# Minibinder variants against an Alkalibacterium methyltransferase

The target was methylated-DNA--[protein]-cysteine S-methyltransferase from Alkalibacterium.

Target sequence: MSQILYYTLVKQDHWSFYIVCTNNALCFVGSSPASLEEMTDWVSFYFKEAELIKDDQVLEPFRKEFISYLNKERQTFTFDTLFLNGTDFQKKVWNSLKTIPYGERTTYGELAVSIGYSDKAARAVGSALSANPLLIVYPCHRVVPKSSASKGFRGGLLMKEHLLALESTDDSLF

Starting binder sequence: QFPKPKDDMTLEELIEEIIKINEEFGLSFKEMEDIIGEADSDEEAKQFLATYLEYLGFAMYRVRRALQ

The two are predicted to dock like this:
């Protein structure tokens, strides 16, 4: 059975990223700056017969919430989400991200403990976070290394820094 | 084609698939070994390696497509 996926580009100031939905639920949020190849590679790898259709109108309710978030007008999203891929462990890690409040941070080891694993399971958690299909909405950018050295996440270190700065309560930076 | 983890794969099968990818792309086995070391049981090791295989399969798929 063919999967039909709809996509649009979210663009606001220096932010640009693709978003994908199906059955009125968001299923992919891409890196910023936007990469068409990132999105099409994700579709072709996980879905053998999917149609990927650009549809700004279908995605408009989702795009509006992202623009409000990027303008600091909202901190949470109201639309439905769907994981179309992922192992049971990945989904457990991704779902736990929703417990990290806007503007707050946790460590990889603390996240591991929160879902019932040893705090030494940081690499396993990091591997799951690197595969997060729903950036921003499942806020893996709020998970930081225990040491001062920054680690990567799927969207790249610059996007992570920009998201953390966006969510800061200190508005004097802009 | 890059293998994806399946629910019924054994720990040995997961290790074999990861080794195939690591050898094909000249990658170190250290990350797999470190992930296994984080597990408190074979069941946890299976969960962690299935997740690593999922990530690695997609990552190397993208590398191969970028080279074409």
């Amino acid at each position: 059975m063919s999967q039909i996926l709809y996509y649009t580009l979210v663009k606001q100031d220096h932010w640009s990223f693709y978003i994908v939905c199906t059955n009125n639920a968001l299923c992919f949020v891409g890196s910023s700056p936007a990469s068409l190849e990132e999105m099409t590679d994700w579709v072709s790898f996980y879905f053998k017969e999917a149609e990927l259709i650009k549809d700004d109108q279908v995605l408009e309710p989702f795009r509006k919430e992202f623009i409000s978030y990027l303008n600091k007008e909202r901190q949470t999203f109201t639309f439905d989400t769907l994981f179309l891929n992922g192992t049971d462990f990945q989904k457990k890690v991704w779902n736990s991200l929703k417990t990290i409040p806007y503007g707050e941070r946790t460590t990889y080891g603390e996240l591991a403990v929160s879902i019932g694993y040893s705090d030494k399971a940081a690499r396993a958690v990091g591997s799951a976070l690197s595969a997060n299909p729903l950036l921003i909405v499942y806020p893996c950018h709020r998970v930081v290394p225990k040491s001062s050295a920054s680690k990567g996440f799927r969207g790249g270190l610059l996007m992570k820094e920009h998201l953390l700065a966006l969510e800061s309560t200190d508005d004097s930076l802009f | 084609q890059f293998p994806k983890p399946k629910d019924d794969m054994t720990l040995e099968e997961l290790i074999e698939e990861i080794i195939k990818i690591n050898e094909e792309f000249g990658l170190s086995f250290k990350e797999m070994e470190d992930i296994i070391g984080e597990a408190d049981s074979d069941e946890e090791a299976k969960q962690f390696l299935a997740t690593y295989l999922e990530y690695l399969g997609f990552a190397m798929y993208r590398v191969r497509r970028a080279l074409q």

All structures and outcomes came from comparing computer predictions of the interface, and none was measured.

## 1. P5S and E54D

Binder loop residue P5 only grazed target T87, while E54, in helix 3, lay against target Y46 and Q90 and hydrogen-bonded to Y46. The double change was computed to be favorable and became the baseline. S5 had no lasting contact, but D54 hydrogen-bonded to both Y46 and Q90. Binder D7 also engaged target T87 and D88, while binder F2 and K4 left target F45. The shorter acid may have fitted better, though neither change was tested alone.

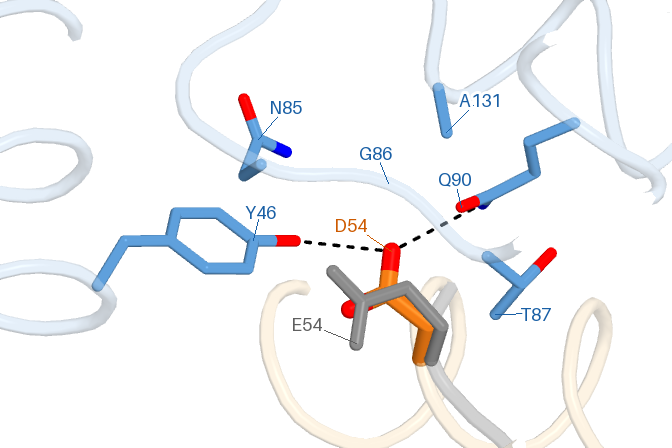
E54D, with the old side chain gray, the new one orange, and target residues including Y46 and Q90 blue. These views use one predicted model apiece and draw its polar contacts as dashes; some don't hold up in repeat predictions, and the text doesn't count them.

## 2. R62K

In helix 3, binder R62 touched target E38 and formed a salt bridge with target D41. Lysine scored about level with the baseline and was not kept. It touched D41 without the salt bridge, and a new bridge from binder R65 to target E37 may have compensated.

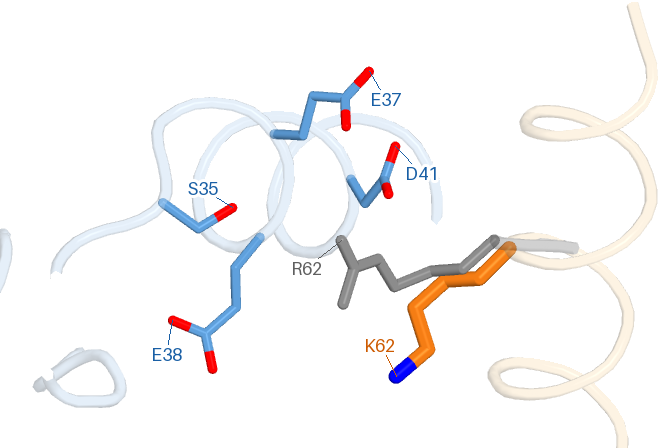
R62K beside target E37, E38 and D41.

## 3. F48L

Binder F48, in helix 3, rested against target F89, Y117, A121 and A124. Predicted affinity was lower with leucine, so phenylalanine stayed. L48 reached only F89 and A124, suggesting that the larger aromatic ring covered this hydrophobic patch better.

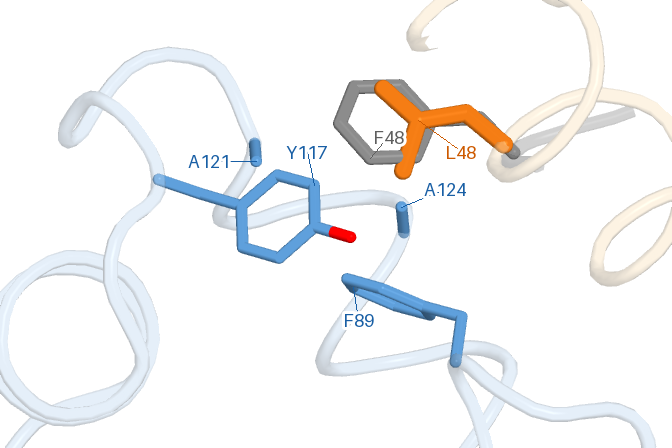
F48L among target F89, Y117, A121 and A124.

## 4. T51G and R65K

In binder helix 3, T51 hydrogen-bonded to target T87 and touched F89, Q90, S127 and A128, while R65 formed a salt bridge with target D41. This candidate scored far below the baseline and was dropped. G51 made only a backbone hydrogen bond to Q90, K65 kept the bridge, and binder D7 lost contacts with target T87 and D88. Either change, or their combination, could have been responsible.

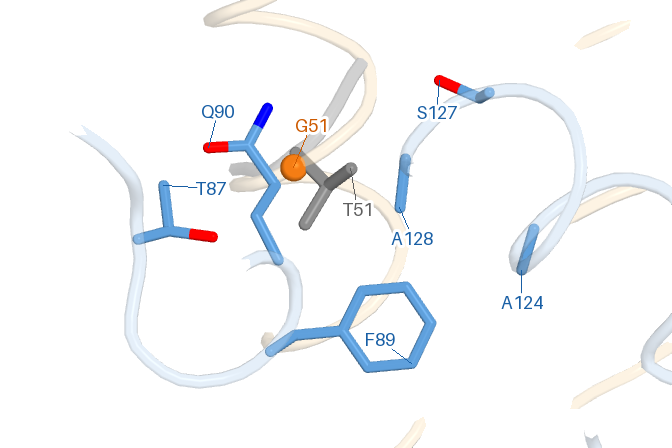
T51G with target T87, F89, Q90, S127 and A128.

## 5. G57E

Binder G57, in helix 3, had only marginal contact with target F45. Glutamate left predicted affinity essentially unchanged and was not adopted. It hardly reached F45 either, so the added side chain apparently contributed little.

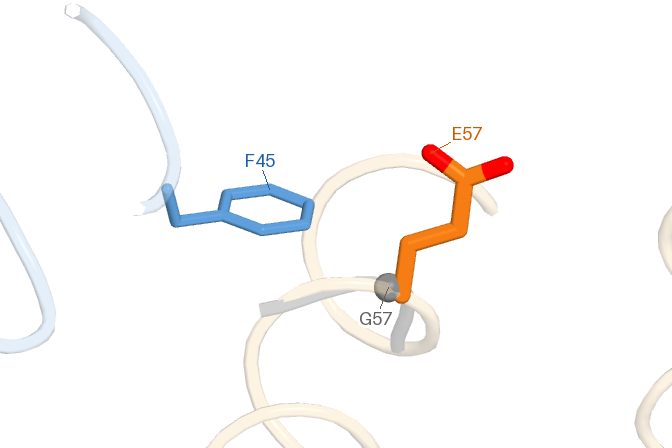
G57E near target F45.

## 6. K6Q and Y61F

Binder loop residue K6 brushed target T87. Y61, in helix 3, lay against target D41, S44 and F45 and hydrogen-bonded to S44. The pair was computed to be neutral, and the baseline stood. Q6 remained peripheral, while F61 kept the packing without the hydrogen bond, hinting that the hydroxyl was dispensable.

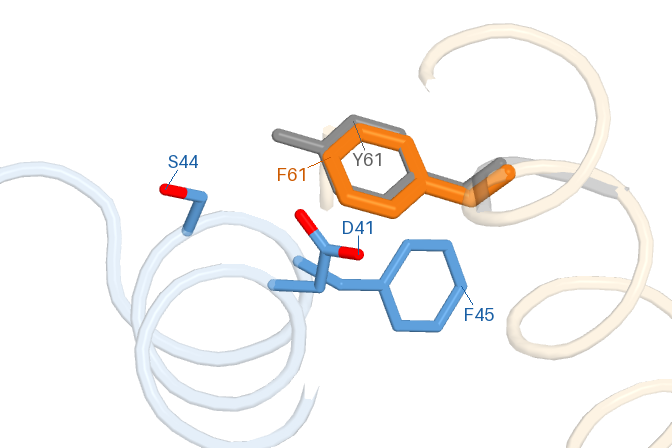
Y61F against target D41, S44 and F45.

## 7. T51V

Valine, similar in shape to threonine, replaced binder T51, the hydrogen-bond partner of target T87. The candidate scored about the same as the baseline and was set aside. V51 lost that bond but still touched target F89, Q90, S127 and A128, so the bond probably offered little net benefit.

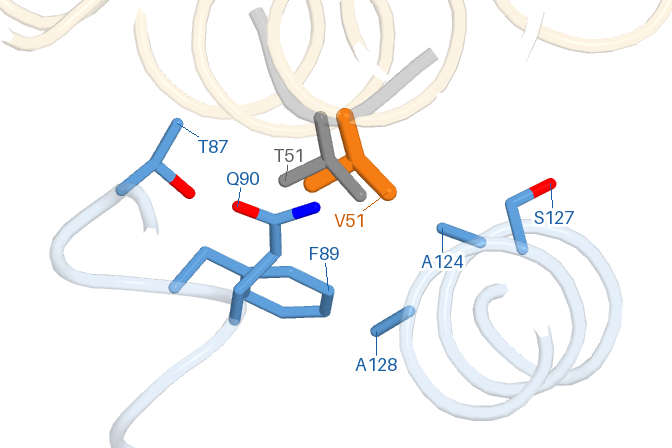
T51V among target T87, F89, Q90, S127 and A128.

## 8. K6Q

Binder K6, at the fringe of target T87, was now changed alone. Predicted affinity held steady, and lysine remained. Glutamine made the same faint contact, suggesting that the positive charge mattered little.

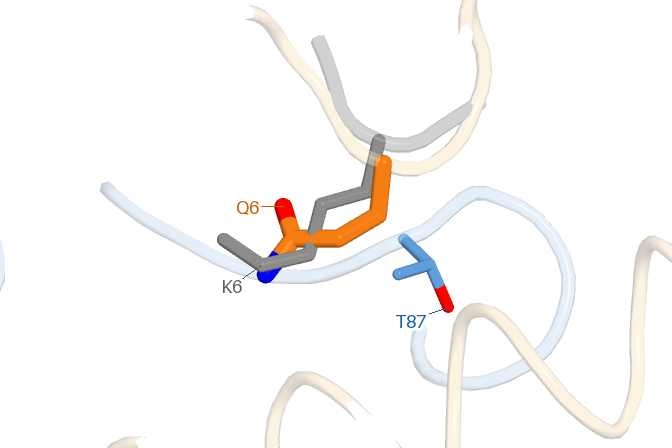
K6Q near target T87.

## 9. Y55R

Binder Y55, in helix 3, leaned on target S130. Arginine was predicted to destabilize the complex severely and was rejected. R55 touched target S127 and hydrogen-bonded to S127 and S130, but binder D7 lost contacts with target T87 and D88. The new bonds may not have repaid the cost of exchanging a flat ring for a flexible, charged chain that prefers water.

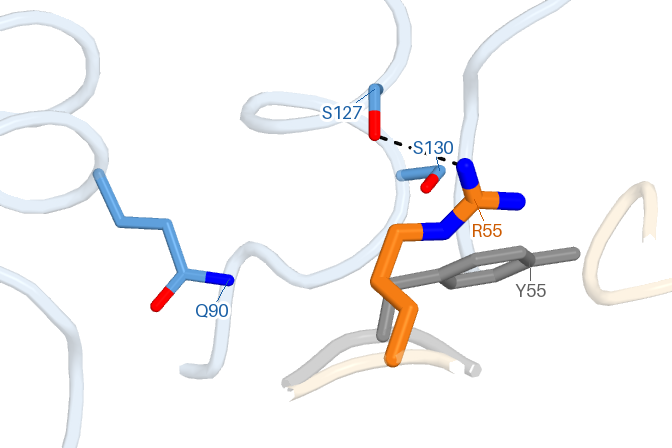
Y55R with target Q90, S127 and S130.

## 10. K6P

Proline replaced binder K6, which scarcely met target T87. This candidate was predicted to bind more tightly and became the baseline. The contacts were unchanged and did not explain the gain. Since glutamine had been neutral, proline's restricted backbone may have helped by steadying the loop next to binder D7.

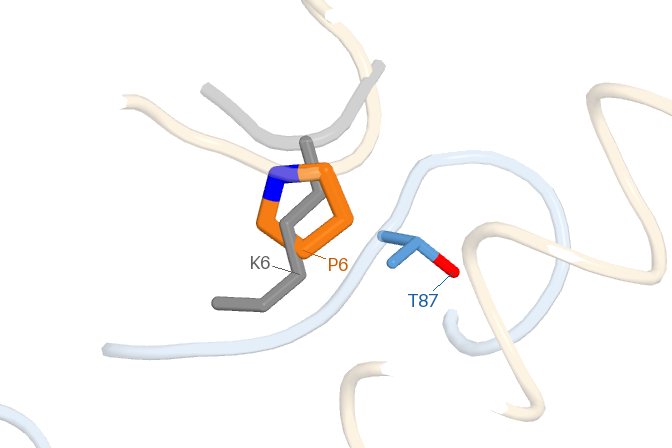
K6P near target T87.

## 11. D54I

Binder D54 touched and hydrogen-bonded to target Y46 and Q90. The change was computed to be unfavorable, so aspartate stayed. I54 lay against target F45 and Y46 but lost Q90 and the hydrogen bonds. Nonpolar packing seemed a poor substitute for an acceptor facing a hydroxyl and an amide.

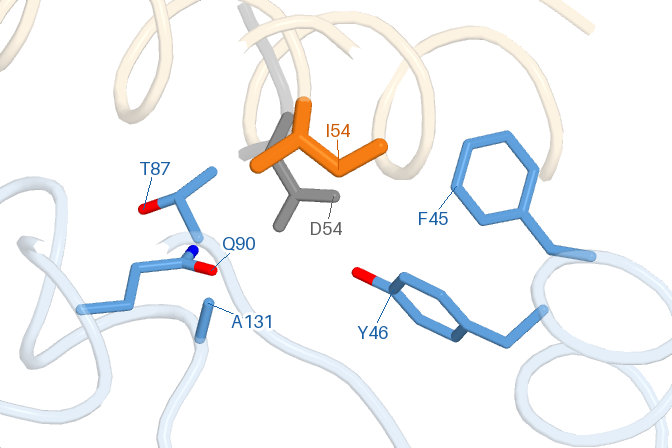
D54I beside target F45, Y46 and Q90.

## 12. R62H

Histidine replaced binder R62, which touched target E38 and paired with target D41. With no appreciable shift in predicted affinity, the baseline was retained. H62 touched target E37 and hydrogen-bonded to D41, again suggesting that the salt bridge was optional.

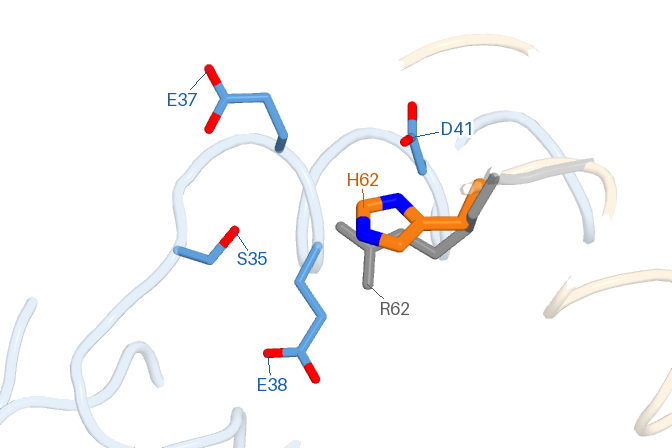
R62H beside target E37, E38 and D41.

## 13. P3D

Binder P3, in the N-terminal loop, had no persistent target contact. Aspartate scored on a par with it and was not carried forward. D3 found no steady partner either, the likely reason it made no difference.

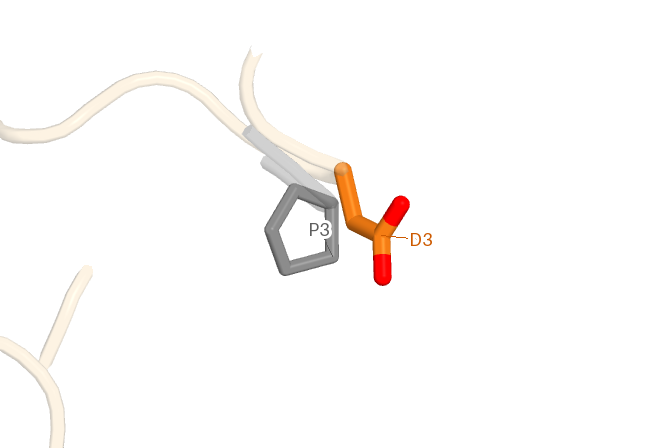
P3D, with no target residue near enough to draw.

## 14. R65S

Binder R65 formed a salt bridge with target D41 near the end of helix 3. Serine was predicted neither to stabilize nor to destabilize the complex, and arginine stayed. S65 hydrogen-bonded to D41, which may have sufficed with binder R62 still supplying a charge.

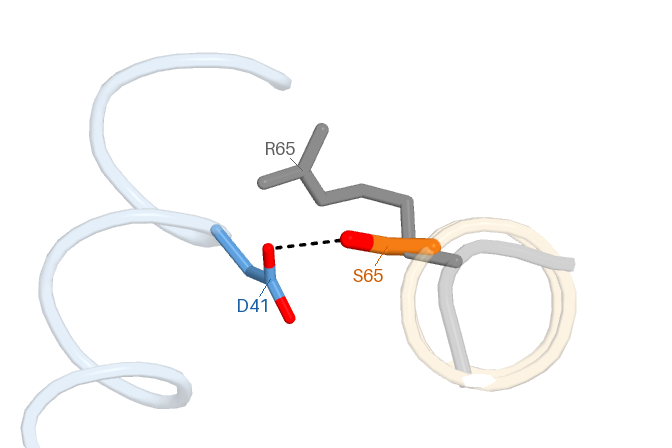
R65S beside target D41.

## 15. T51G

Glycine alone now replaced binder T51, which contacted target T87, F89, Q90, S127 and A128. Predicted affinity was higher, making this the new baseline. G51 traded those side-chain contacts for a backbone hydrogen bond to Q90. In helix 2, binder E38 lost its salt bridge to target R123 but gained contact with target A121 and hydrogen bonds to the backbone of A122 and R123.

Removing the side chain may have let the binder settle closer, as valine could not. Candidate 4 had also carried R65K and lacked P6, so glycine's benefit appeared to depend on context, and that earlier drop could not be assigned to R65K alone.

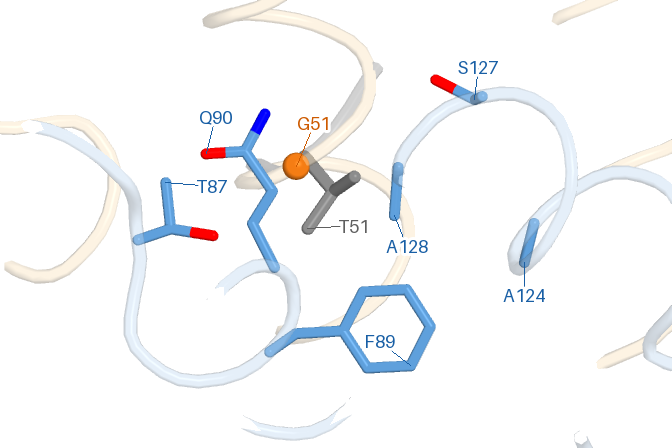
T51G with target T87, F89, Q90, S127 and A128.

## 16. R62I

Binder R62, still contacting target E38 and D41, was given a nonpolar side chain. The change was computed to be roughly neutral and was not kept. I62 simply rested on D41. Every residue tried here reached D41 somehow, which was perhaps all the position required.

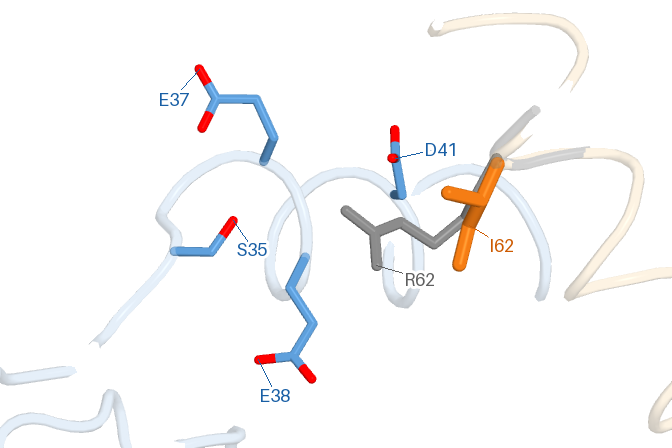
R62I beside target E37, E38 and D41.

## 17. Y55W

Binder Y55 now lay across target S130 and A131. Tryptophan scored about even with the baseline, so tyrosine remained. W55 covered the same residues, which, given the arginine result, suggested a preference for an aromatic face.

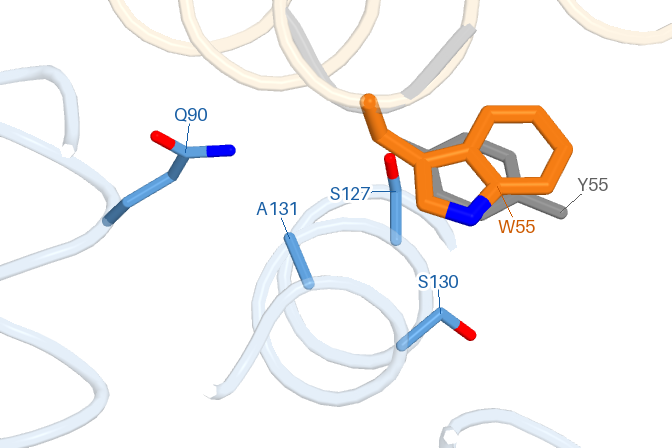
Y55W with target S127, S130 and A131.

## The overall best design

Candidate 15, carrying P5S, K6P, T51G and E54D, scored far above the starting binder, and its interface was predicted with confidence.

Final sequence: QFPKSPDDMTLEELIEEIIKINEEFGLSFKEMEDIIGEADSDEEAKQFLAGYLDYLGFAMYRVRRALQ

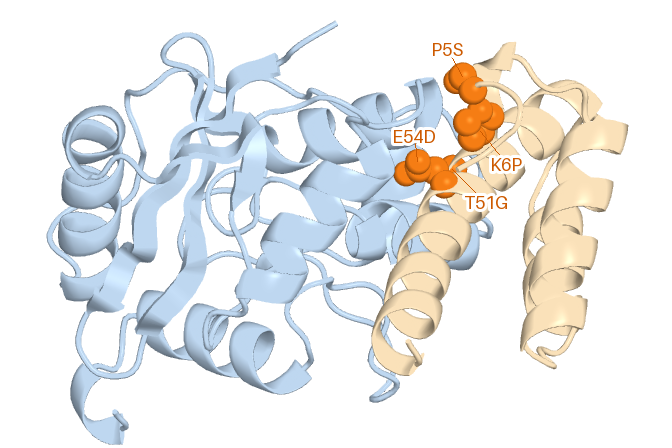
The final complex, with the target pale blue, the binder pale orange, and side chains that differ from the start as orange spheres.

## What the predictions favored

Binder helix 3 carried most of the modelled interface. The predictions favored an aromatic ring at 48 over target F89, Y117, A121 and A124, a hydrogen-bond acceptor such as aspartate at 54 for target Y46 and Q90, and tyrosine or tryptophan at 55 over target S130 and A131. Proline was preferred at loop position 6, and with P6 and R65 present, glycine was preferred at 51.

Other contacts were never varied directly. Binder F58 lay against target D41, W42, F45 and Y46, and the binder's acidic E31, D34, E38 and D40 met the target's basic K120 and R123. Binder positions 3, 57, 61 and 62 tolerated the changes tried, and 65 accepted serine.

The predictions argued against leucine at 48, a nonpolar residue like isoleucine at 54 and, most strongly, arginine at 55 or the T51G and R65K pair as tested without P6.